# Fitting a nanobody to a helical face of ComFB

A protein surface that mixes charged, polar and greasy side chains poses an awkward chemical problem: a binder has to cover the hydrocarbon while compensating polar groups for the water they lose. The largely helical site considered here, on the competence protein ComFB from Gammaproteobacteria, was such a surface. All structures were computed and every outcome was read from those models, with nothing measured at the bench.

The target, possibly one domain of the full protein: MISISNFYENLVIDQIGRTCEARQLNLDYDATQDIACLALNQLPPRYIRHTIDTIFYIPDEERASIDNAVADAVSNAIDKVTDNPR

The starting nanobody: QVQLVEYGGGSVQAGGYLRLSCVASGSQFFAFNIGWYRQAPGKERELVASILANGITSYADSVKGRFTISRDNAKNTVYLQMNSLKPEDTAVYYCAATYFTDRTPHYWGQGTQVTVSS

This is the structural model for those sequences.
Amino acid sequence: MISISNFYENLVIDQIGRTCEARQLNLDYDATQDIACLALNQLPPRYIRHTIDTIFYIPDEERASIDNAVADAVSNAIDKVTDNPR
Amino acid sequence: QVQLVEYGGGSVQAGGYLRLSCVASGSQFFAFNIGWYRQAPGKERELVASILANGITSYADSVKGRFTISRDNAKNTVYLQMNSLKPEDTAVYYCAATYFTDRTPHYWGQGTQVTVSS
Repeated sequence: MISISNFYENLVIDQIGRTCEARQLNLDYDATQDIACLALNQLPPRYIRHTIDTIFYIPDEERASIDNAVADAVSNAIDKVTDNPR
Repeated sequence: QVQLVEYGGGSVQAGGYLRLSCVASGSQFFAFNIGWYRQAPGKERELVASILANGITSYADSVKGRFTISRDNAKNTVYLQMNSLKPEDTAVYYCAATYFTDRTPHYWGQGTQVTVSS
């Protein structure tokens, strides 16, 4: 069985945690999963083997662009879920 | 903000088993990579096992096949099942929480003593 993951998965999960902490949001696990899906679907497809940590080999210029894209996607996803709860 | 509390430490004879728990306060548990570290007297703290927020696990060579890390996001808890314990496993065990983008843990528990006698 091949083991692959989306490059953004851990970045998105990390950003959701940080943003919820900063905004003092207490979302349940279902909501956090919905947010992760929405955020990942707004980000470009980028797949890796899950054992590779590409974050250490990314130039600083690319890193800022990635961080901004992740932050924006997560903020939009949180707003969508909190504005339109299931 | 986040507090981590370890449970389950104690004394056991070689070949025995223990199960450690790390219970986290705070709603950010789902975002943390959790690691179990240990420190024997006079030695540096070493990573024993880790579990990422997405469930991927990793182990130090010295414990592979004997220790199993797992997490329960509904209970904000990470477990370390320690089987086939050896005297060399004697240490204070700490759980630690790390955001994925941090290289070092952000939060630490107080530690729990594990003692394995011959």

Residues are numbered sequentially along each chain, not by an antibody scheme. Mutations were always in the nanobody, and each design was built from and compared with the current lead. The starting sequence, which could not be placed on the target with confidence, was the first lead.

## 1. Phenylalanine 30 to glutamine

Changing phenylalanine 30 to glutamine in CDR1 gave a predicted loss. An aromatic ring had become a flexible, polar amide, but neither version had a reliable pose, so no contact could account for the difference. The starting sequence remained the lead.

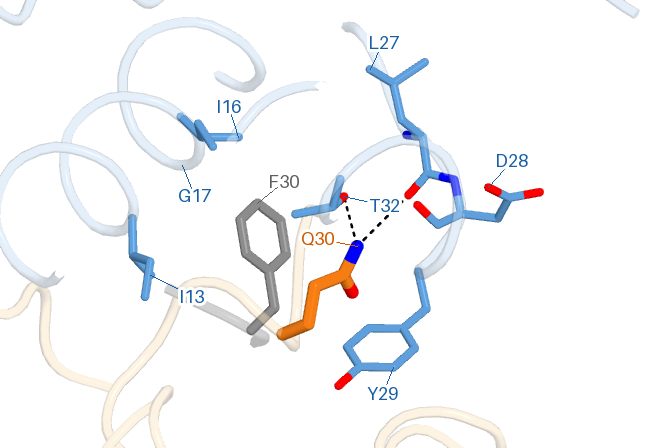
Phenylalanine 30 to glutamine, with the old side chain in gray, the new one in orange and target residues, including Ile13, Ile16, Gly17 and Thr32, in blue. Only one of the repeated predictions is pictured each time, with dashes for its possible hydrogen bonds; only those that persist from model to model count as bonds in the text.

## 2. Glutamine 28 to asparagine

Mutating glutamine 28 to asparagine, also in CDR1, left the prediction essentially unchanged. The side chain kept its amide and lost one methylene, and the nanobody's placement was still uncertain. The mutation was not kept.

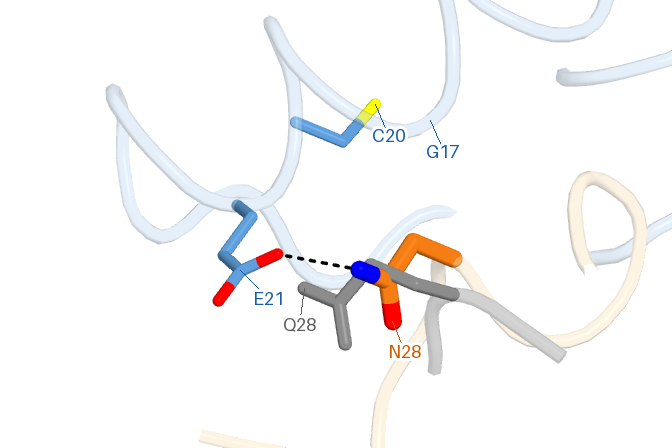
Glutamine 28 to asparagine, with target Gly17, Cys20 and Glu21.

## 3. Alanine 53 to proline

In CDR2, alanine 53 to proline produced a predicted gain. The nanobody now had an interpretable pose, with Pro53 resting against the target's Ile13. Proline restricts the backbone and presents a small nonpolar ring, so it may have both steadied the loop and suited its aliphatic neighbor. This became the current lead.

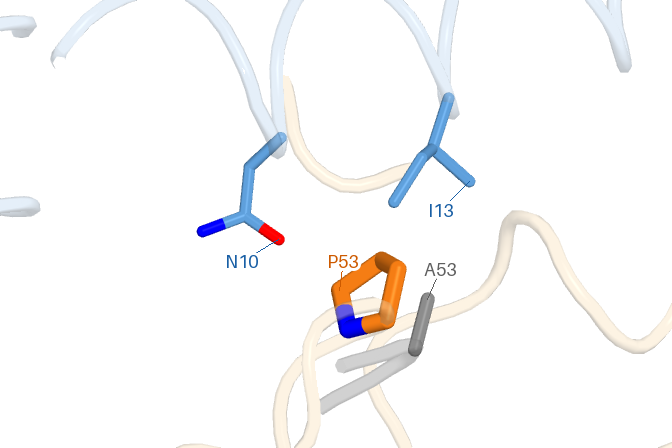
Alanine 53 to proline, with target Asn10 and Ile13.

## 4. Mutations at 99, 100, 102 and 103

This design changed tyrosine 99 to arginine, phenylalanine 100 to tyrosine, aspartate 102 to glutamate and arginine 103 to proline, all in CDR3. The result was a predicted gain.

Tyr99 had lain against the target's Asp14, Gly17 and Arg18, hydrogen bonding to Glu21 and the Gly17 backbone. Arg99 formed a salt bridge with Glu21 and still leaned on Arg18, despite their like charges. Tyr100 kept the phenylalanine's packing on target Asn10, Leu11, Asp14 and Ile55, but gave up Ile52 and a backbone hydrogen bond to Asp14. Glu102 preserved the salt bridge to target Arg18, and Pro103, like the arginine before it, touched target Phe56.

Elsewhere, the nanobody's Ile56 reached target His50, while its Thr101 lost its packing and hydrogen bonds with Asp14. The new charge pair and a stiffer loop were plausible benefits, though no single mutation could be credited. All four were carried forward.

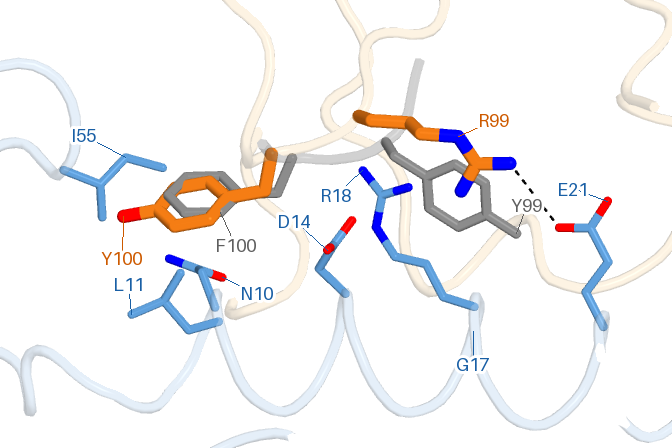
Phenylalanine 100 to tyrosine and tyrosine 99 to arginine, with target residues including Asn10, Leu11, Asp14, Arg18 and Glu21.

## 5. Tyrosine 100 to tryptophan

A large predicted loss followed the mutation of tyrosine 100 to tryptophan. The CDR3 tyrosine had sat against target Asn10, Leu11, Asp14 and Ile55, whereas with tryptophan the nanobody no longer found a dependable position. The fused rings may have been too bulky for that space. Tyr100 stayed.

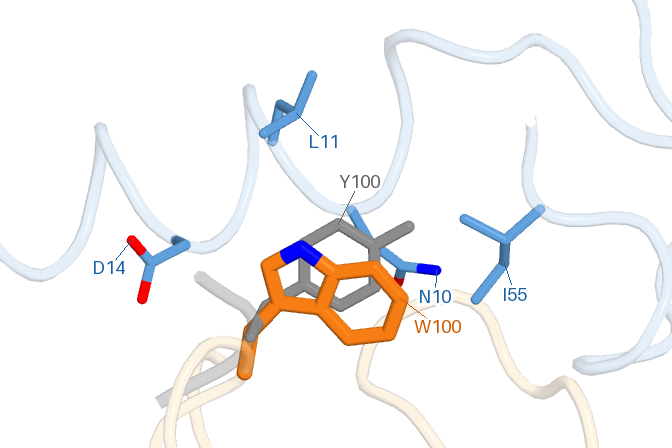
Tyrosine 100 to tryptophan, with target Asn10, Leu11, Asp14 and Ile55.

## 6. Threonine 101 to isoleucine

Next along CDR3, threonine 101 to isoleucine brought a predicted loss. Threonine had hydrogen bonded to the target's Arg18, while isoleucine only grazed Leu11, Phe56 and Arg63 of the target. Both side chains are beta-branched, but isoleucine has no hydroxyl, and its glancing contacts apparently did not repay the missing bond. The lead kept Thr101.

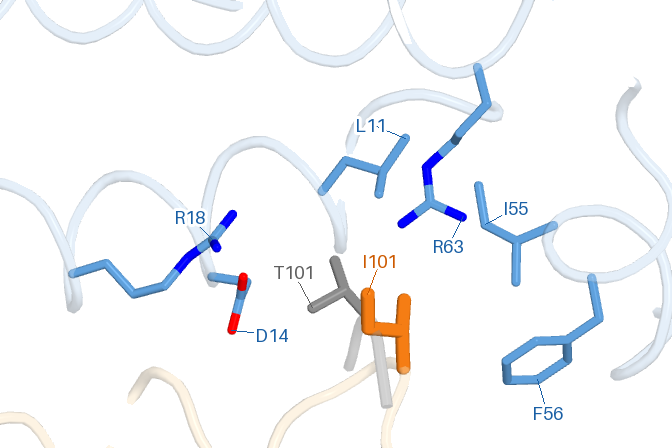
Threonine 101 to isoleucine, with target residues including Leu11, Arg18, Phe56 and Arg63.

## 7. Phenylalanine 30 to isoleucine

The design with phenylalanine 30 to isoleucine registered a predicted loss. In the current lead, this CDR1 ring covered target Ile13, Ile16, Gly17 and Thr32. Isoleucine kept Thr32 and picked up target Tyr29 but left the rest, and a new contact between the nanobody's Gln28 and target Cys20 did not compensate. Glycine leaves a bare spot on a helix, which a flat ring probably covered better than a branched chain could. Phe30 was retained.

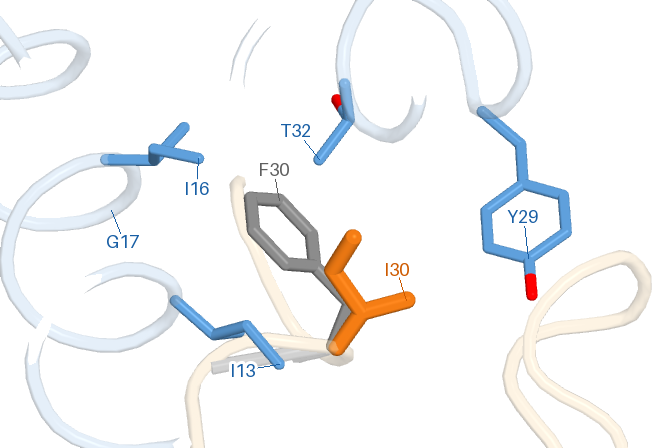
Phenylalanine 30 to isoleucine, with target Ile13, Ile16, Gly17, Tyr29 and Thr32.

## 8. Mutations at 100 and 103

Returning tyrosine 100 to phenylalanine and proline 103 to arginine gave a predicted loss. Phe100 held the tyrosine's contacts and added target Thr51 and Ile52, Arg103 still touched target Phe56, and the nanobody's Ile56 came away from target His50. Wider contact at position 100 was therefore no guarantee of improvement. The tyrosine hydroxyl, the proline's rigidity or both may have mattered, and both residues stayed in the lead.

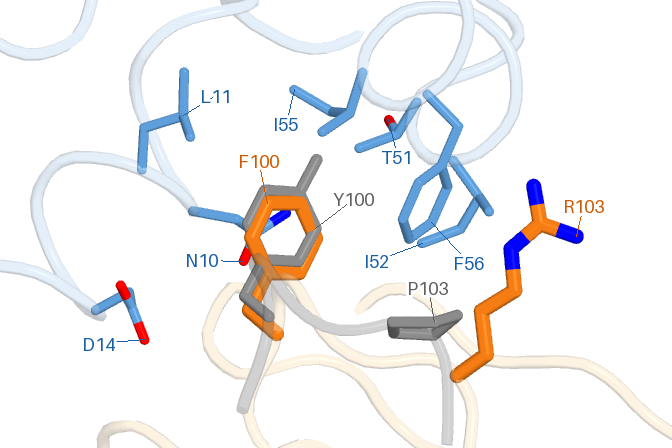
Tyrosine 100 to phenylalanine and proline 103 to arginine, with target residues including Asn10, Leu11, Asp14, Ile52 and Phe56.

## 9. Mutations at 33 and 56

Asparagine 33 to threonine in CDR1, together with isoleucine 56 to asparagine in CDR2, yielded a predicted gain. Position 33 had no persistent contact with the target before or after, and Asn56 lay against target His50 as the isoleucine had. The contacts thus offered little explanation. An amide might suit a polar loop histidine better, or threonine might have helped shape CDR1. The pair went forward as the current lead.

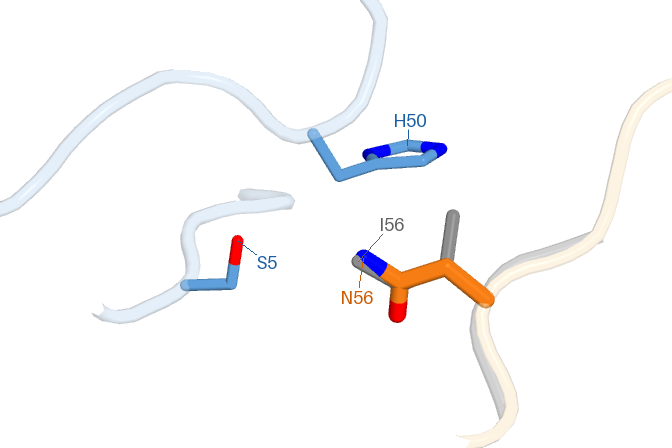
Isoleucine 56 to asparagine, with target Ser5 and His50.

## 10. Phenylalanine 30 to alanine

Taking phenylalanine 30 to alanine caused a large predicted loss. Where the ring had spanned target Ile13, Ile16, Gly17 and Thr32, the methyl group only brushed Ile13. Alanine removes the ring and adds nothing, so this was good evidence that covering the patch supported the modelled interface. The lead was unchanged.

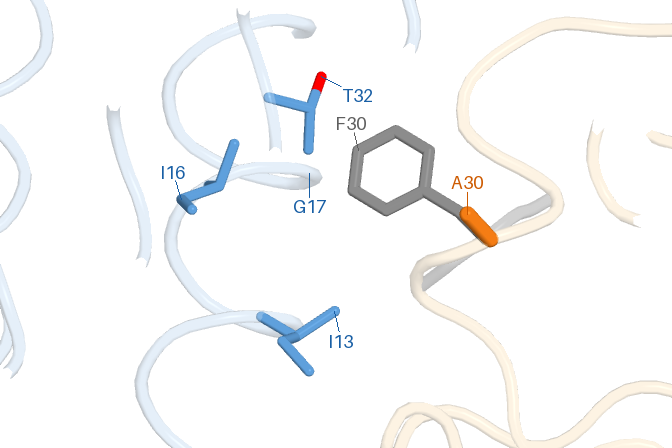
Phenylalanine 30 to alanine, with target Ile13, Ile16, Gly17 and Thr32.

## 11. Mutations at 56 and 102

Reverting asparagine 56 to isoleucine in CDR2 and glutamate 102 to aspartate in CDR3 led to a predicted loss. Either residue at 56 packed against target His50. In this lead, Glu102 was only in slight contact with target Arg18 and Phe56, and the shorter aspartate made no lasting contact. The result was consistent with a preference for polarity at 56 or reach at 102, without separating them. Neither reversion was kept.

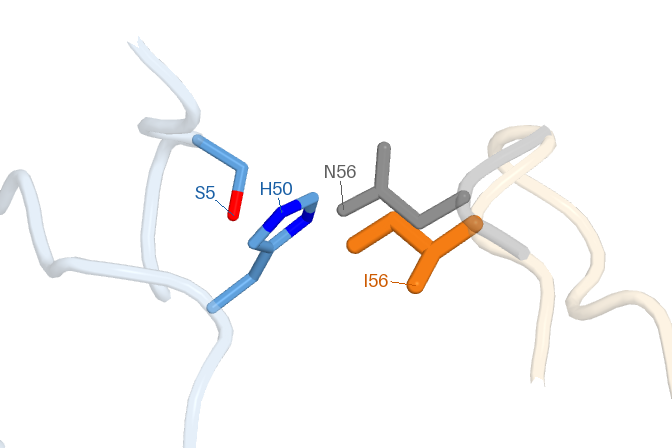
Asparagine 56 to isoleucine, with target Ser5 and His50.

## 12. Mutations at 28 and 100

Combining glutamine 28 to asparagine in CDR1 with tyrosine 100 to histidine in CDR3 came out as a predicted loss. Asn28 kept the packing on target Gly17 and added a hydrogen bond to its backbone. Tyr100 had been lying on target Asn10, Leu11 and Asp14, but the smaller histidine no longer packed against Asp14. That made histidine the likelier cause, although Asn28 had been neutral only in a design without a settled pose. Both were dropped.

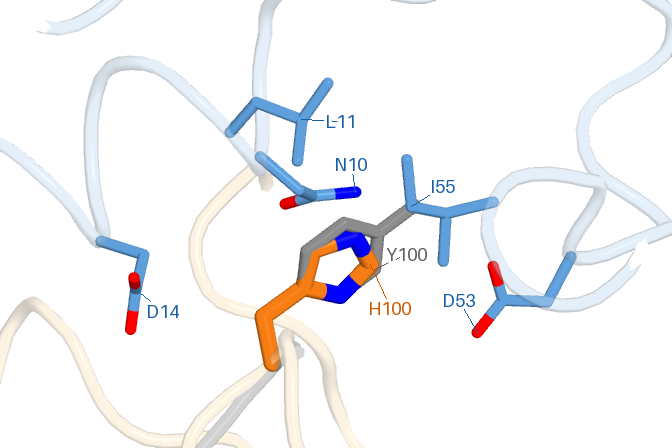
Tyrosine 100 to histidine, with target Asn10, Leu11, Asp14, Asp53 and Ile55.

## 13. Mutations at 30, 53, 56 and 99

Changing phenylalanine 30 to leucine, proline 53 to aspartate, asparagine 56 to leucine and arginine 99 to lysine together produced a large predicted loss. These positions, spread over all three CDRs, had supplied the packing around target Ile13 and His50 and the salt bridge to Glu21. The variant could not be placed reliably. Removing the ring and putting a charge beside the target's nonpolar Ile13 were both plausible liabilities, but the blame could not be divided. The current lead stood.

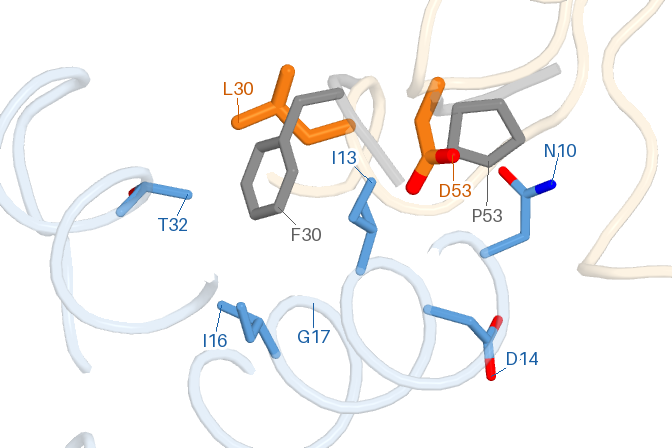
Phenylalanine 30 to leucine and proline 53 to aspartate, laid onto the lead's pose, with target residues including Asn10, Ile13, Asp14 and Ile16.

## 14. Alanine 31 to glycine

For alanine 31 to glycine in CDR1, the outcome was a predicted loss. The alanine had packed against target Ile13, whereas glycine only skimmed Ile13 and Asp14, although the nanobody's Pro53 gained contact with target Asn10. Deleting the methyl group probably cost a snug nonpolar contact and may also have loosened the loop. Ala31 remained.

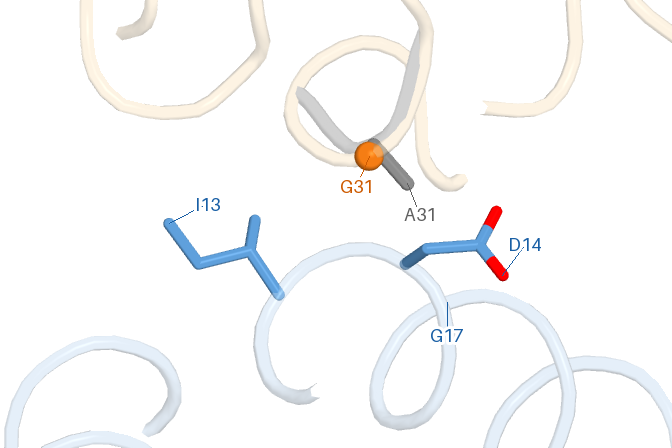
Alanine 31 to glycine, with target Ile13, Asp14 and Gly17.

## 15. Mutations at 57 and 100

Threonine 57 to leucine in CDR2, paired with tyrosine 100 to threonine in CDR3, resulted in a predicted loss. Leu57 gave up the threonine's marginal contact with target His50. Thr100 kept target Asn10 and Asp14 but lost Leu11, suggesting that a hydroxyl without the ring fell short, though its effect was not isolated. The nanobody's Leu52 newly packed on target Thr51 and Ile52, and its Asn56 hydrogen bonded to target Ser5, without rescuing the design. Neither mutation was adopted.

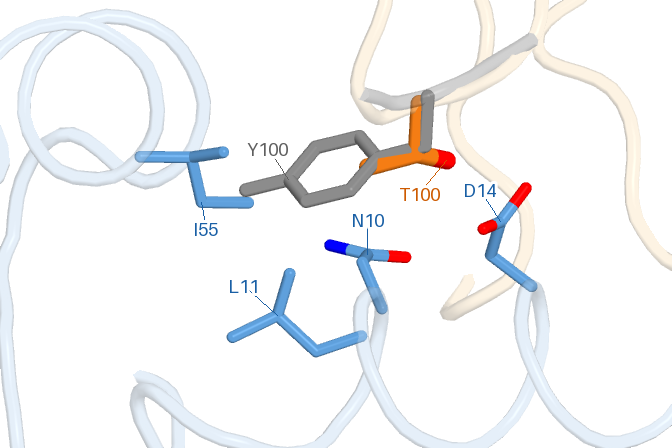
Tyrosine 100 to threonine, with target Asn10, Leu11, Asp14 and Ile55.

## 16. Threonine 57 to isoleucine

On its own, threonine 57 to isoleucine made no appreciable predicted difference. The faint contact with target His50 disappeared, while the nanobody's Pro103 settled against target Phe56. This CDR2 position seemed to lie at the fringe of the site, where the hydroxyl mattered little. The lead kept Thr57.

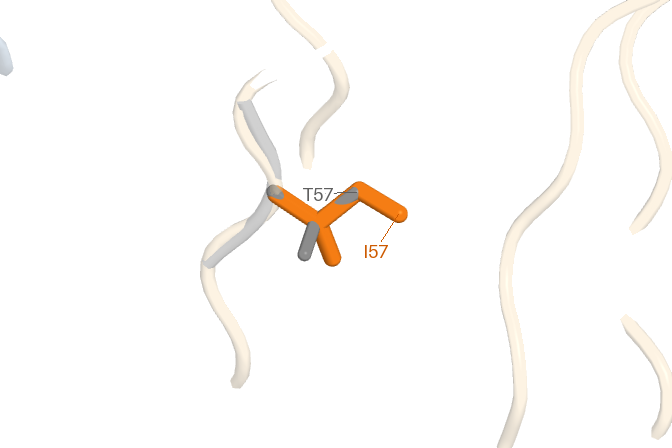
Threonine 57 to isoleucine, with no target residue near enough to be drawn.

## 17. Phenylalanine 30 to asparagine

With phenylalanine 30 to asparagine, there was a predicted loss. The ring's packing on target Ile13, Ile16, Gly17 and Thr32 gave way to weak touches on Ile13, Tyr29 and Thr32, while the nanobody's Pro103 gained contact with target Phe56. A short polar amide was presumably a poor cover for this largely nonpolar patch. Phe30 stayed in place.

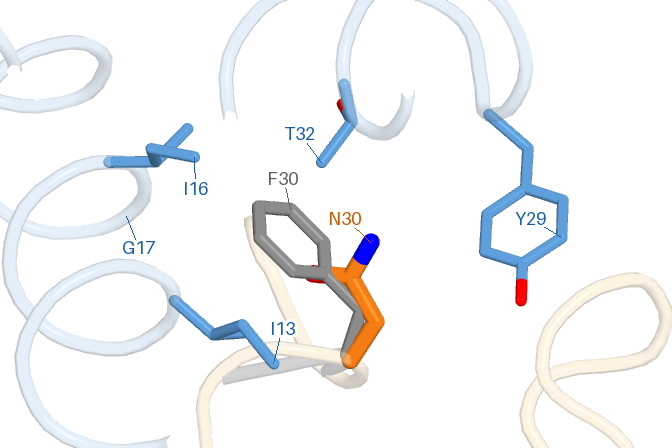
Phenylalanine 30 to asparagine, with target Ile13, Ile16, Gly17, Tyr29 and Thr32.

## The best design and what the site favored

The best overall was design 9, which carried Thr33, Pro53, Asn56, Arg99, Tyr100, Glu102 and Pro103. It was a large predicted gain over the start, though its modelled interface was only moderately confident.

Its sequence: QVQLVEYGGGSVQAGGYLRLSCVASGSQFFAFTIGWYRQAPGKERELVASILPNGNTSYADSVKGRFTISRDNAKNTVYLQMNSLKPEDTAVYYCAATRYTEPTPHYWGQGTQVTVSS

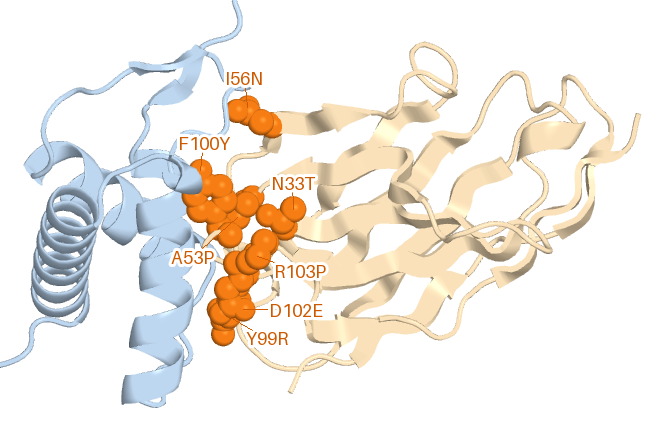
The whole final complex, with the target in pale blue, the nanobody in pale orange and side chains that differ from the start as orange spheres.

The predictions favored a binder that covered the nonpolar patch around target Ile13, Ile16 and Gly17. That meant a flat aromatic ring at nanobody position 30, where no replacement matched phenylalanine, with the compact Ala31 and Pro53 against Ile13. Over target Asn10, Leu11 and Asp14 they favored tyrosine at 100, although only tryptophan was tested against it in isolation.

Around this packing, the preferred contacts were polar. Thr101 offered a hydroxyl to target Arg18, and Arg99 paired its charge with target Glu21. Asn54, which was never varied, hydrogen bonded to target Glu9 and Asn10, and Asn56 lay beside target His50. The support for Arg99 and Asn56, like that for Thr33, Glu102 and Pro103, came only from combined mutations, while position 57 tolerated isoleucine.

The models argued against smaller, branched or polar side chains at 30, glycine at 31, tryptophan's bulk at 100, and trading the hydroxyl at 101 for hydrocarbon. In these predictions, new contacts elsewhere did not make up for giving up the central ones.